# Mutating a minibinder against a cyanobacterial lipoprotein

The target was a lipoprotein from Cyanophyceae, or possibly one domain of it.

Target sequence: MWCKYSFITSVSLSLALLVTGCENKTSQCQRLIQVVNEGNALIDQNKGKQAITSLQLSKDLEAIDTALEELKLADPKLKEYQSRFQKVFDNLSQAIAKAAKALAAAKTAEASPTGREKIKKARTEIDTALTAAAKTAGKESDTLMNDLNKHCSQSE

Starting binder sequence: MKKYTEKQKELIKSGLYSFEISIYIIIEDILPKIDKIEDFLIENAGNPEGIEEFKKLKKELSEVII

Here is the predicted structure of the unmutated complex.
Amino acid sequence: MWCKYSFITSVSLSLALLVTGCENKTSQCQRLIQVVNEGNALIDQNKGKQAITSLQLSKDLEAIDTALEELKLADPKLKEYQSRFQKVFDNLSQAIAKAAKALAAAKTAEASPTGREKIKKARTEIDTALTAAAKTAGKESDTLMNDLNKHCSQSE
Amino acid sequence: MKKYTEKQKELIKSGLYSFEISIYIIIEDILPKIDKIEDFLIENAGNPEGIEEFKKLKKELSEVII
């Protein structure tokens, strides 16, 4: 409301534009947090009971990256967090896809020396892909989540 | 870090989310099942009783959702 008058007067910023400039920080925070929480829930669905490693999970994580890209945020810090979360979910999506393919290969192994080599290879691929993702994307996500909540805190 | 205490698992369950820990929990669910299959193949390949155990171990791995 107040923003709309300012943007109408300041046409030089014409594209950025009127829409994004009218939304307050709290609403932008809620939209970003909501998308990130949806992404976290995809991983969380199986913690503590069964882990999943699937091409569908990888595809769903890519959809989170798309949803993040489509957020129109004006707050500079929220735009930074948005970009960093996109890298997180892209990294996770790729790692999950690699692990899912390796797990599928392991499931086809036969009781033979060739099957043993398939199992050994799959183990290495899964461990390497998911461990790297935990150390990079997982750690980054945990840092980002803390920073996002702190930035969006009203009492700060 | 590859092992998680019951306290850490409770924190995740209570909604104090950690992406890093959640990924390690996924690793700790998958890799032991694969290790059991690999150990079996080292020790038992070609044994008729081993074939049934191998099928059992593969079934457990297949119950990891994809």

Every structure and every effect reported here was predicted by computer, and none was measured.

1. Upon mutating the starting binder with I26L, F54Y and L61N, the complex was predicted to form far less readily. The variant could not be placed reliably on the target, which left only the old contacts to reason from. Binder I26 had grazed target I43, A51, T53 and L130, binder F54 had rested on target A109, E110 and A111, and binder L61 had lain against target L103, A106 and K107. L61N made the sharpest chemical change, putting a polar amide on a largely greasy patch. That was a plausible cost, but it could not be separated from the other two mutations. The starting binder remained the working design.

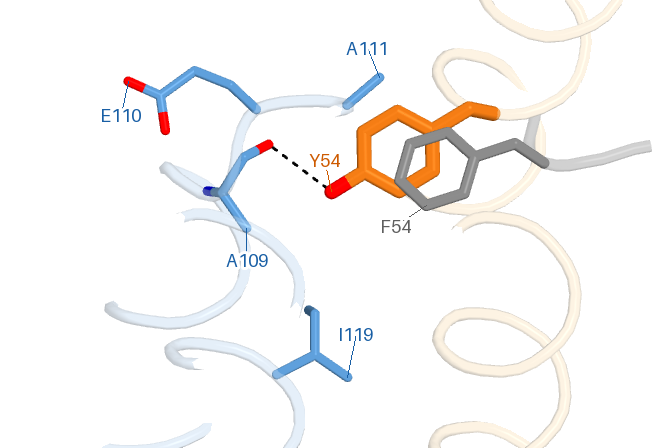
The binder's F54Y mutation beside target A109, E110 and A111, with the old side chain gray, the new one orange and target residues blue. Here and below, any dashes link polar atoms that lie close in one sampled model; the discussion ignores those that don't recur across predictions.

2. What I34T, L61D and I66P did together was reduce predicted binding sharply. Again no trustworthy arrangement of the two proteins emerged. Binder I34 had leaned on target R123, and I66, the binder's last residue, on target T53, S54 and L103. Threonine offers less hydrocarbon than isoleucine, proline restricts the backbone, and aspartate at binder position 61 would bring a charge up against target L103 and A106. Any of these might have weakened the packing, and none was kept.

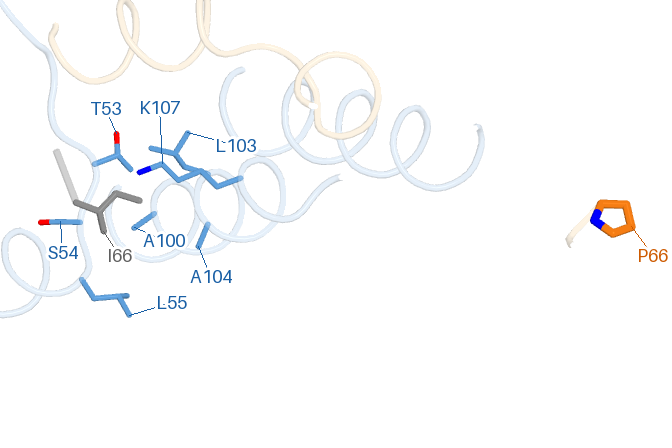
The binder's I66P mutation near target T53, S54 and L103, with the variant laid onto the earlier design's pose.

3. The takeaway for Y17K, I26W and L61Y was that predicted binding deteriorated. Binder Y17, in a loop, had laid its ring against target N40 and D44. A lysine there might in principle pair with D44, but it would give up that flat surface. The other two mutations put large rings in place of smaller aliphatic side chains and may have crowded the interface. With the variant's position uncertain, these ideas could not be checked, and the working design stayed as it was.

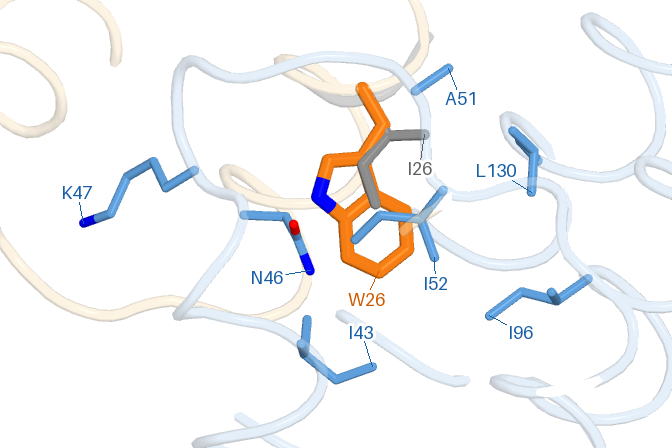
The binder's I26W mutation among target residues including I43, A51 and L130.

4. The I12K variant was predicted to bind the target more strongly than the working design. In the binder's first helix, I12 had only brushed target K47. The new lysine formed a salt bridge, a pairing of opposite charges, with target D44. Since this was the only mutation, the gain belonged to it, probably because a side chain that contributed little had given way to one that complemented a nearby acid. This became the working design.

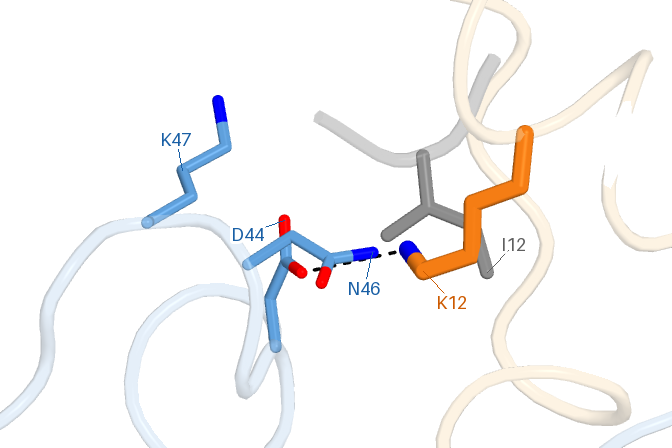
The binder's I12K mutation with target D44, N46 and K47.

5. Against the target, the variant carrying E20D, I27V and F54Y performed far worse in prediction than the working design. No dependable model of its complex was obtained. In the binder's second helix, E20 had packed against target A134 and G138 and made a backbone hydrogen bond with target D142, despite lying near that residue's like charge. Binder I27 had covered target L130 and T131. E20D and I27V each remove a carbon, and both new residues are less favorable in helices, so poorer reach or a less stable helix may have contributed. The share due to F54Y was unknown, and all three were discarded.

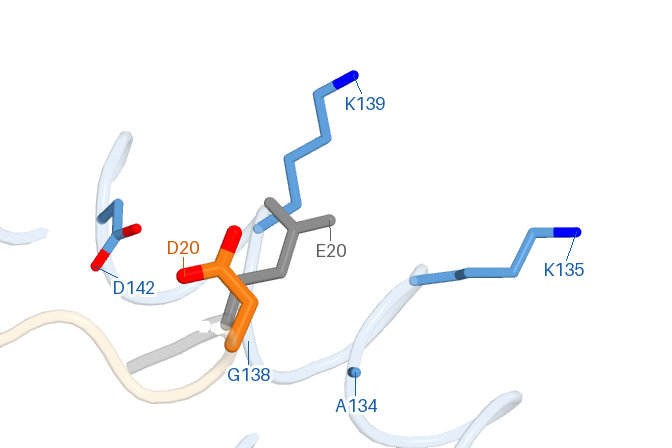
The binder's E20D mutation facing target A134, G138, K139 and D142.

6. With I23Q, D35E and E38V in place, the modelled complex formed much less readily. Its geometry was too uncertain to read new contacts from. Binder I23 had sat among target L92, L130 and A134, a hydrophobic site where a glutamine amide would find few hydrogen-bond partners. Binder D35 had formed a salt bridge with target R123, and binder E38 had lain against target I119. D35E kept the charge but changed its reach, while E38V shortened the side chain. I23Q seemed the likeliest culprit, though it was not tested alone. The working design was retained.

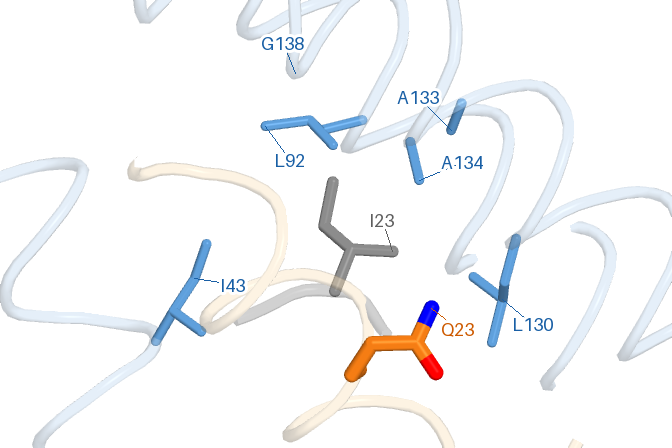
The binder's I23Q mutation surrounded by target L92, L130 and A134.

7. The effect of F19W was to reduce predicted binding. Binder F19, at the start of the second helix, had nestled among target N40, I43, F89, L92, G138 and S141. Tryptophan kept most of these neighbors, reached target V88 and added a hydrogen bond to target N40. However, it lost touch with target G138, and the adjacent binder E20 lost its backbone hydrogen bond to target D142. The larger ring may have nudged this end of the helix out of position, at a cost the new bond did not repay. The mutation was dropped.

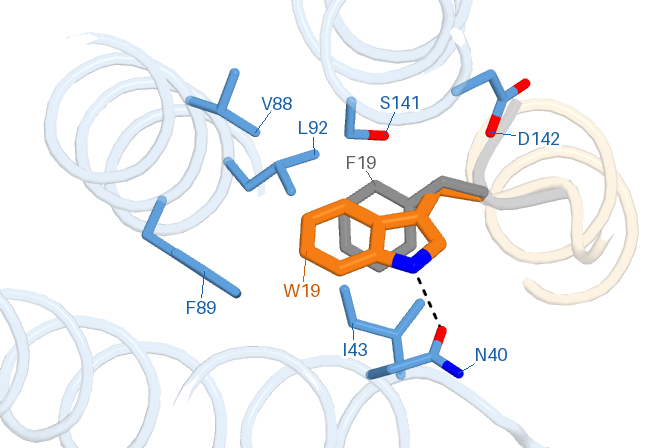
The binder's F19W mutation in the site lined by target N40, I43, V88, F89, L92 and S141.

8. For F54Y together with K58M, predicted binding improved greatly. Both positions lie in the binder's third helix. F54 had simply rested on target A109, E110 and A111, whereas Y54 packed on the last two and hydrogen-bonded to the backbone of target A109 and E110. A tyrosine hydroxyl suits such a loop, where backbone groups are free of helical bonding. Binder M58 gave up the lysine's hydrogen bonds to the backbone of target K107 and A109, but still packed against K107 without placing a positive charge beside it. Either mutation, or both, could have produced the gain. F54Y had also appeared in designs 1 and 5, a reminder that a poor combination does not condemn each member. Both mutations entered the working design.

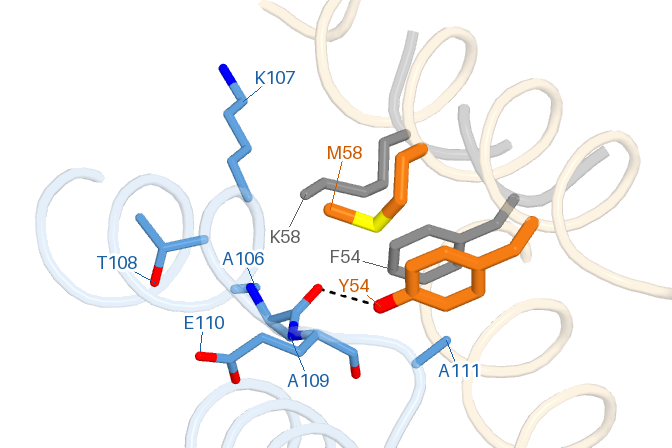
The binder's F54Y and K58M mutations alongside target K107, A109, E110 and A111.

9. The variant with K2R and I65K was expected to bind less strongly than the working design. Binder K2 had made no lasting contact, while R2 formed a salt bridge with target D127 and a hydrogen bond with target T131. In the binder's tail, I65 had by now been only skimming target K49 and Q50, and K65 settled against target A51. These added contacts did not explain the decline. Ordering a flexible end may have carried a cost, as may bringing a lysine near target K49. Neither mutation was carried forward.

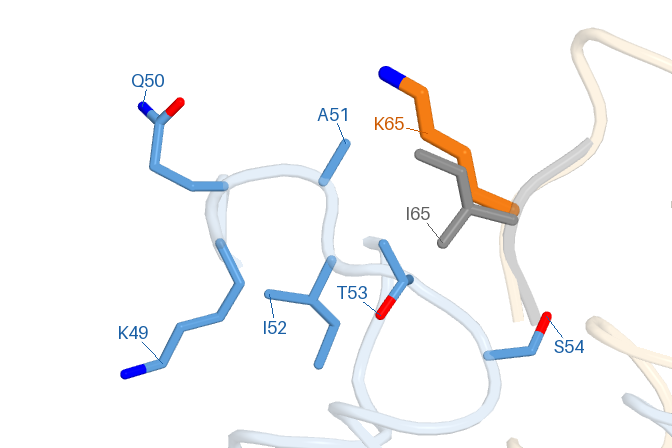
The binder's I65K mutation near target K49, Q50 and A51.

10. In the prediction, the M58T variant performed worse against the target than the working design. Binder M58 had lain along target K107, but threonine held no consistent contact, and binder I42 also lost its packing on target R116. Both lysine and methionine had reached K107 from this position, which suggested that length mattered and that the short, branched threonine could not span the gap. Methionine stayed.

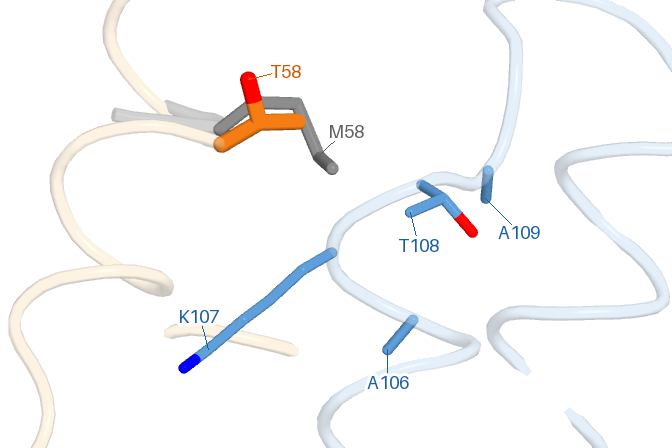
The binder's M58T mutation opposite target A106, K107 and A109.

11. Upon introducing E20N and I34K, the complex was predicted to form far less readily. The variant had no well-defined position on the target. E20N removed the negative charge near target D142, but also shortened a side chain that had packed on target A134, G138 and K139. I34K put a positive charge where isoleucine had lain against the positive target R123. Lost packing and repulsion were both reasonable, unproven explanations, and the pair was set aside.

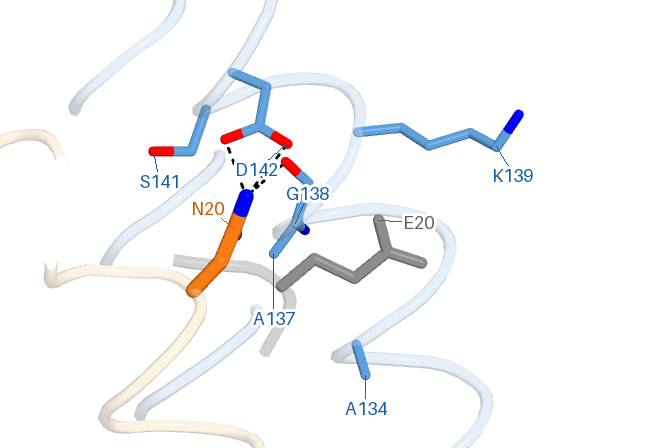
The binder's E20N mutation beside target A134, G138, K139 and D142.

12. What I65F did was lower predicted binding. Where isoleucine had made only glancing contact with target K49 and Q50, phenylalanine packed against target L57. Elsewhere, binder K3 gained a salt bridge with target D127. These contacts looked favorable and did not account for the result. As in design 9, new contacts at the binder's ends came with a poorer outcome, and I65 was kept.

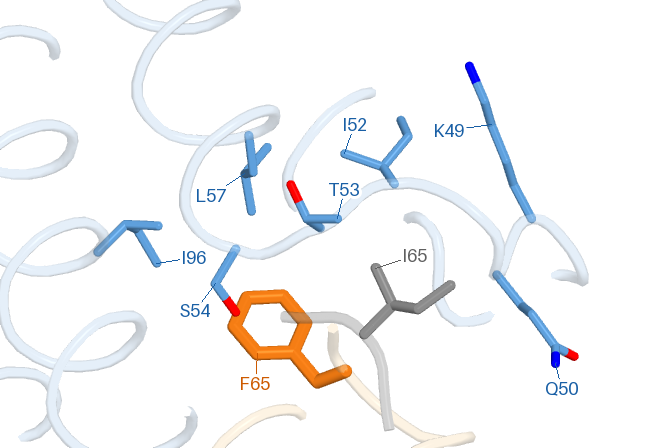
The binder's I65F mutation near target K49, Q50 and L57.

13. With I65L and I66L, predicted binding held roughly steady. Binder L65, like the isoleucine before it, only grazed the target, here along the loop from G48 to T53. Binder I66 had touched target S54, I96, A99 and L103, and leucine retained A99 and L103. Binder S62 also slipped away from target K107. The tail apparently tolerated these changes of shape while it remained aliphatic. With no clear gain, the working design was unchanged.

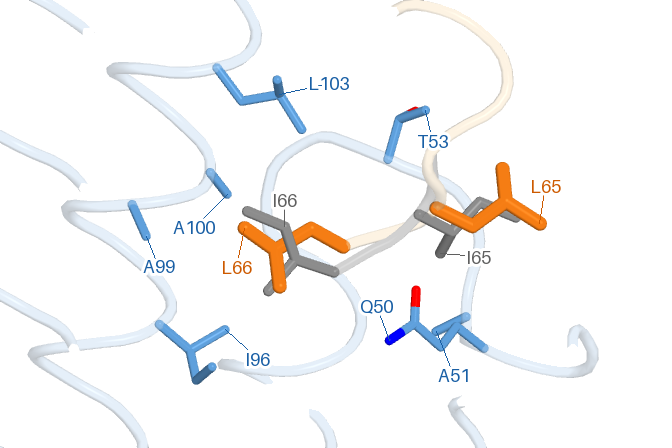
The binder's I65L and I66L mutations near target Q50, A51, T53, A99 and L103.

14. The variant combining F19L, I27L and I42D was predicted to bind more strongly than the working design. Binder L19 gave up the ring's contacts with target N40 and F89, but kept I43, L92, G138, S141 and the backbone hydrogen bond to D142. Binder position 27 shifted from target L130 and T131 to the more hydrophobic pair I126 and L130, while binder L31 let go of I126. Binder D42 still packed on target R116, as isoleucine had, and added a salt bridge to it. Nearby, binder G46 gained a backbone hydrogen bond with target A111. The new charge pair was an attractive explanation, but no design isolated it. All three mutations joined the working design.

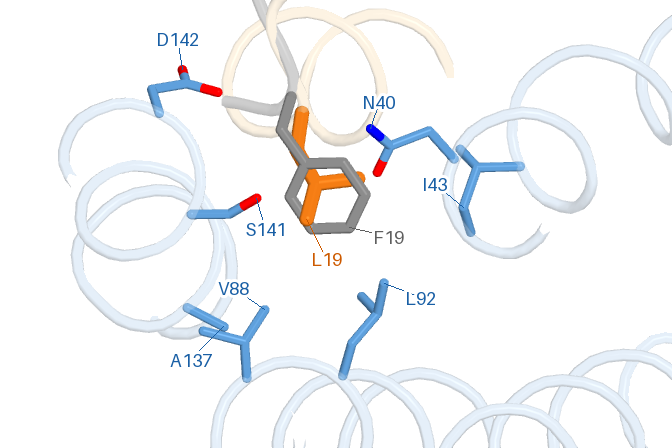
The binder's F19L mutation among target N40, I43, L92, S141 and D142.

15. Against the target, the L11E variant was predicted to perform worse than the working design. Neither residue at this position in the binder's first helix kept up any contact with the target. Even so, binder Y17 lost a hydrogen bond to the backbone of target N40, and binder I26 lost its packing on target L130. The effect was presumably indirect, with leucine perhaps supporting the binder's own fold in a way that a charged glutamate could not. L11 was retained.

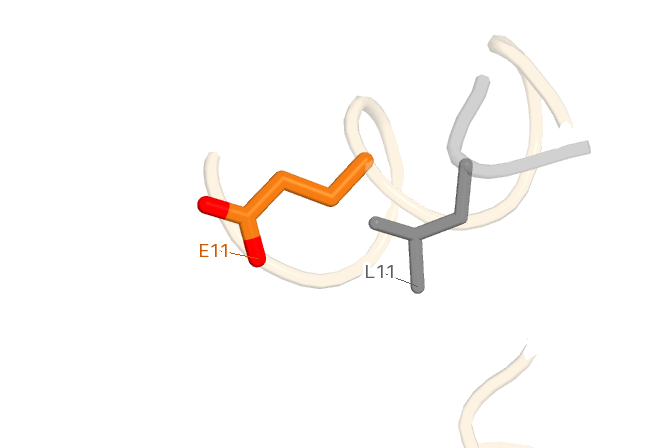
The binder's L11E mutation, with no target residue close enough to be drawn.

16. After D35N, Y54K and I66K, the modelled complex formed far less readily. At binder position 35, the salt bridge with target R123 became a hydrogen bond from a neutral amide. Binder K54 still bonded to the backbone of target A109, but lost the tyrosine's bond to E110 and its packing on A111. Binder position 66 left target S54 and L103 for I52. Binder I26 and A45 also lost contact with target L130 and S112, respectively. New contacts from binder Y24 to target T131 and from binder S62 to target K107 evidently did not compensate. Each mutation could have contributed, and none was adopted.

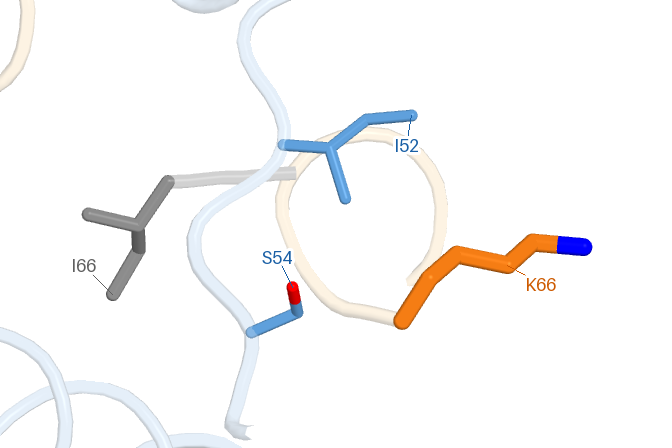
The binder's I66K mutation near target I52 and S54, with the old binder laid onto the new pose.

The best design overall was design 14, which carried I12K, F19L, I27L, I42D, F54Y and K58M. Its predicted binding was far better than that of the starting binder, and its interface was modelled with confidence.

Final binder sequence: MKKYTEKQKELKKSGLYSLEISIYIILEDILPKIDKIEDFLDENAGNPEGIEEYKKLMKELSEVII

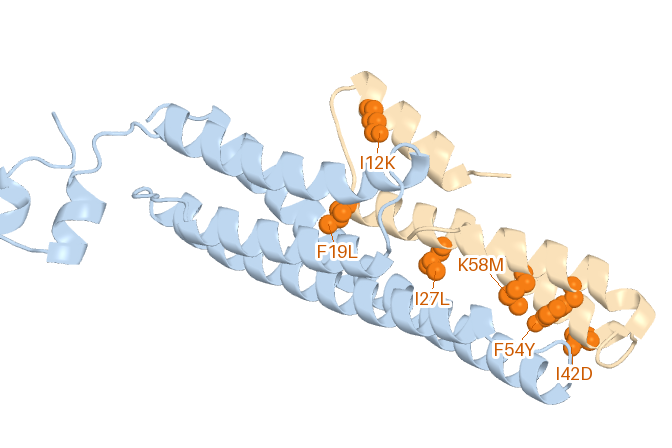
The whole final complex, with the target pale blue, the binder pale orange and the side chains that differ from the start as orange spheres.

For this target, the predictions favored a long hydrophobic contact along the binder's second helix. Binder L19, I23, I26, L27 and I30 covered target I43, L92, I126 and L130, and binder L31, I34, I37 and L41 continued along target R123, I119 and R116. Around this strip they favored complementary charges: binder K12 opposite target D44, and binder D35 and D42 opposite target R123 and R116. Only K12 was tested alone. Binder Y17, S18 and E20 helped hold one end against target N40 and D142.

On the third helix, the predictions favored tyrosine at binder position 54, hydrogen-bonding to the target's A109 and E110 backbone, together with a long, uncharged methionine at 58 against target K107. Aliphatic side chains at binder positions 61 and 66 suited target L103.

As single mutations, the predictions disfavored tryptophan at binder position 19, threonine at 58, phenylalanine at 65 and glutamate at 11, even though that last position lay off the interface. More tentatively, since the evidence came from combinations, they argued against shortening binder E20, replacing binder L61, or putting polar residues at binder positions 23, 34 and 66.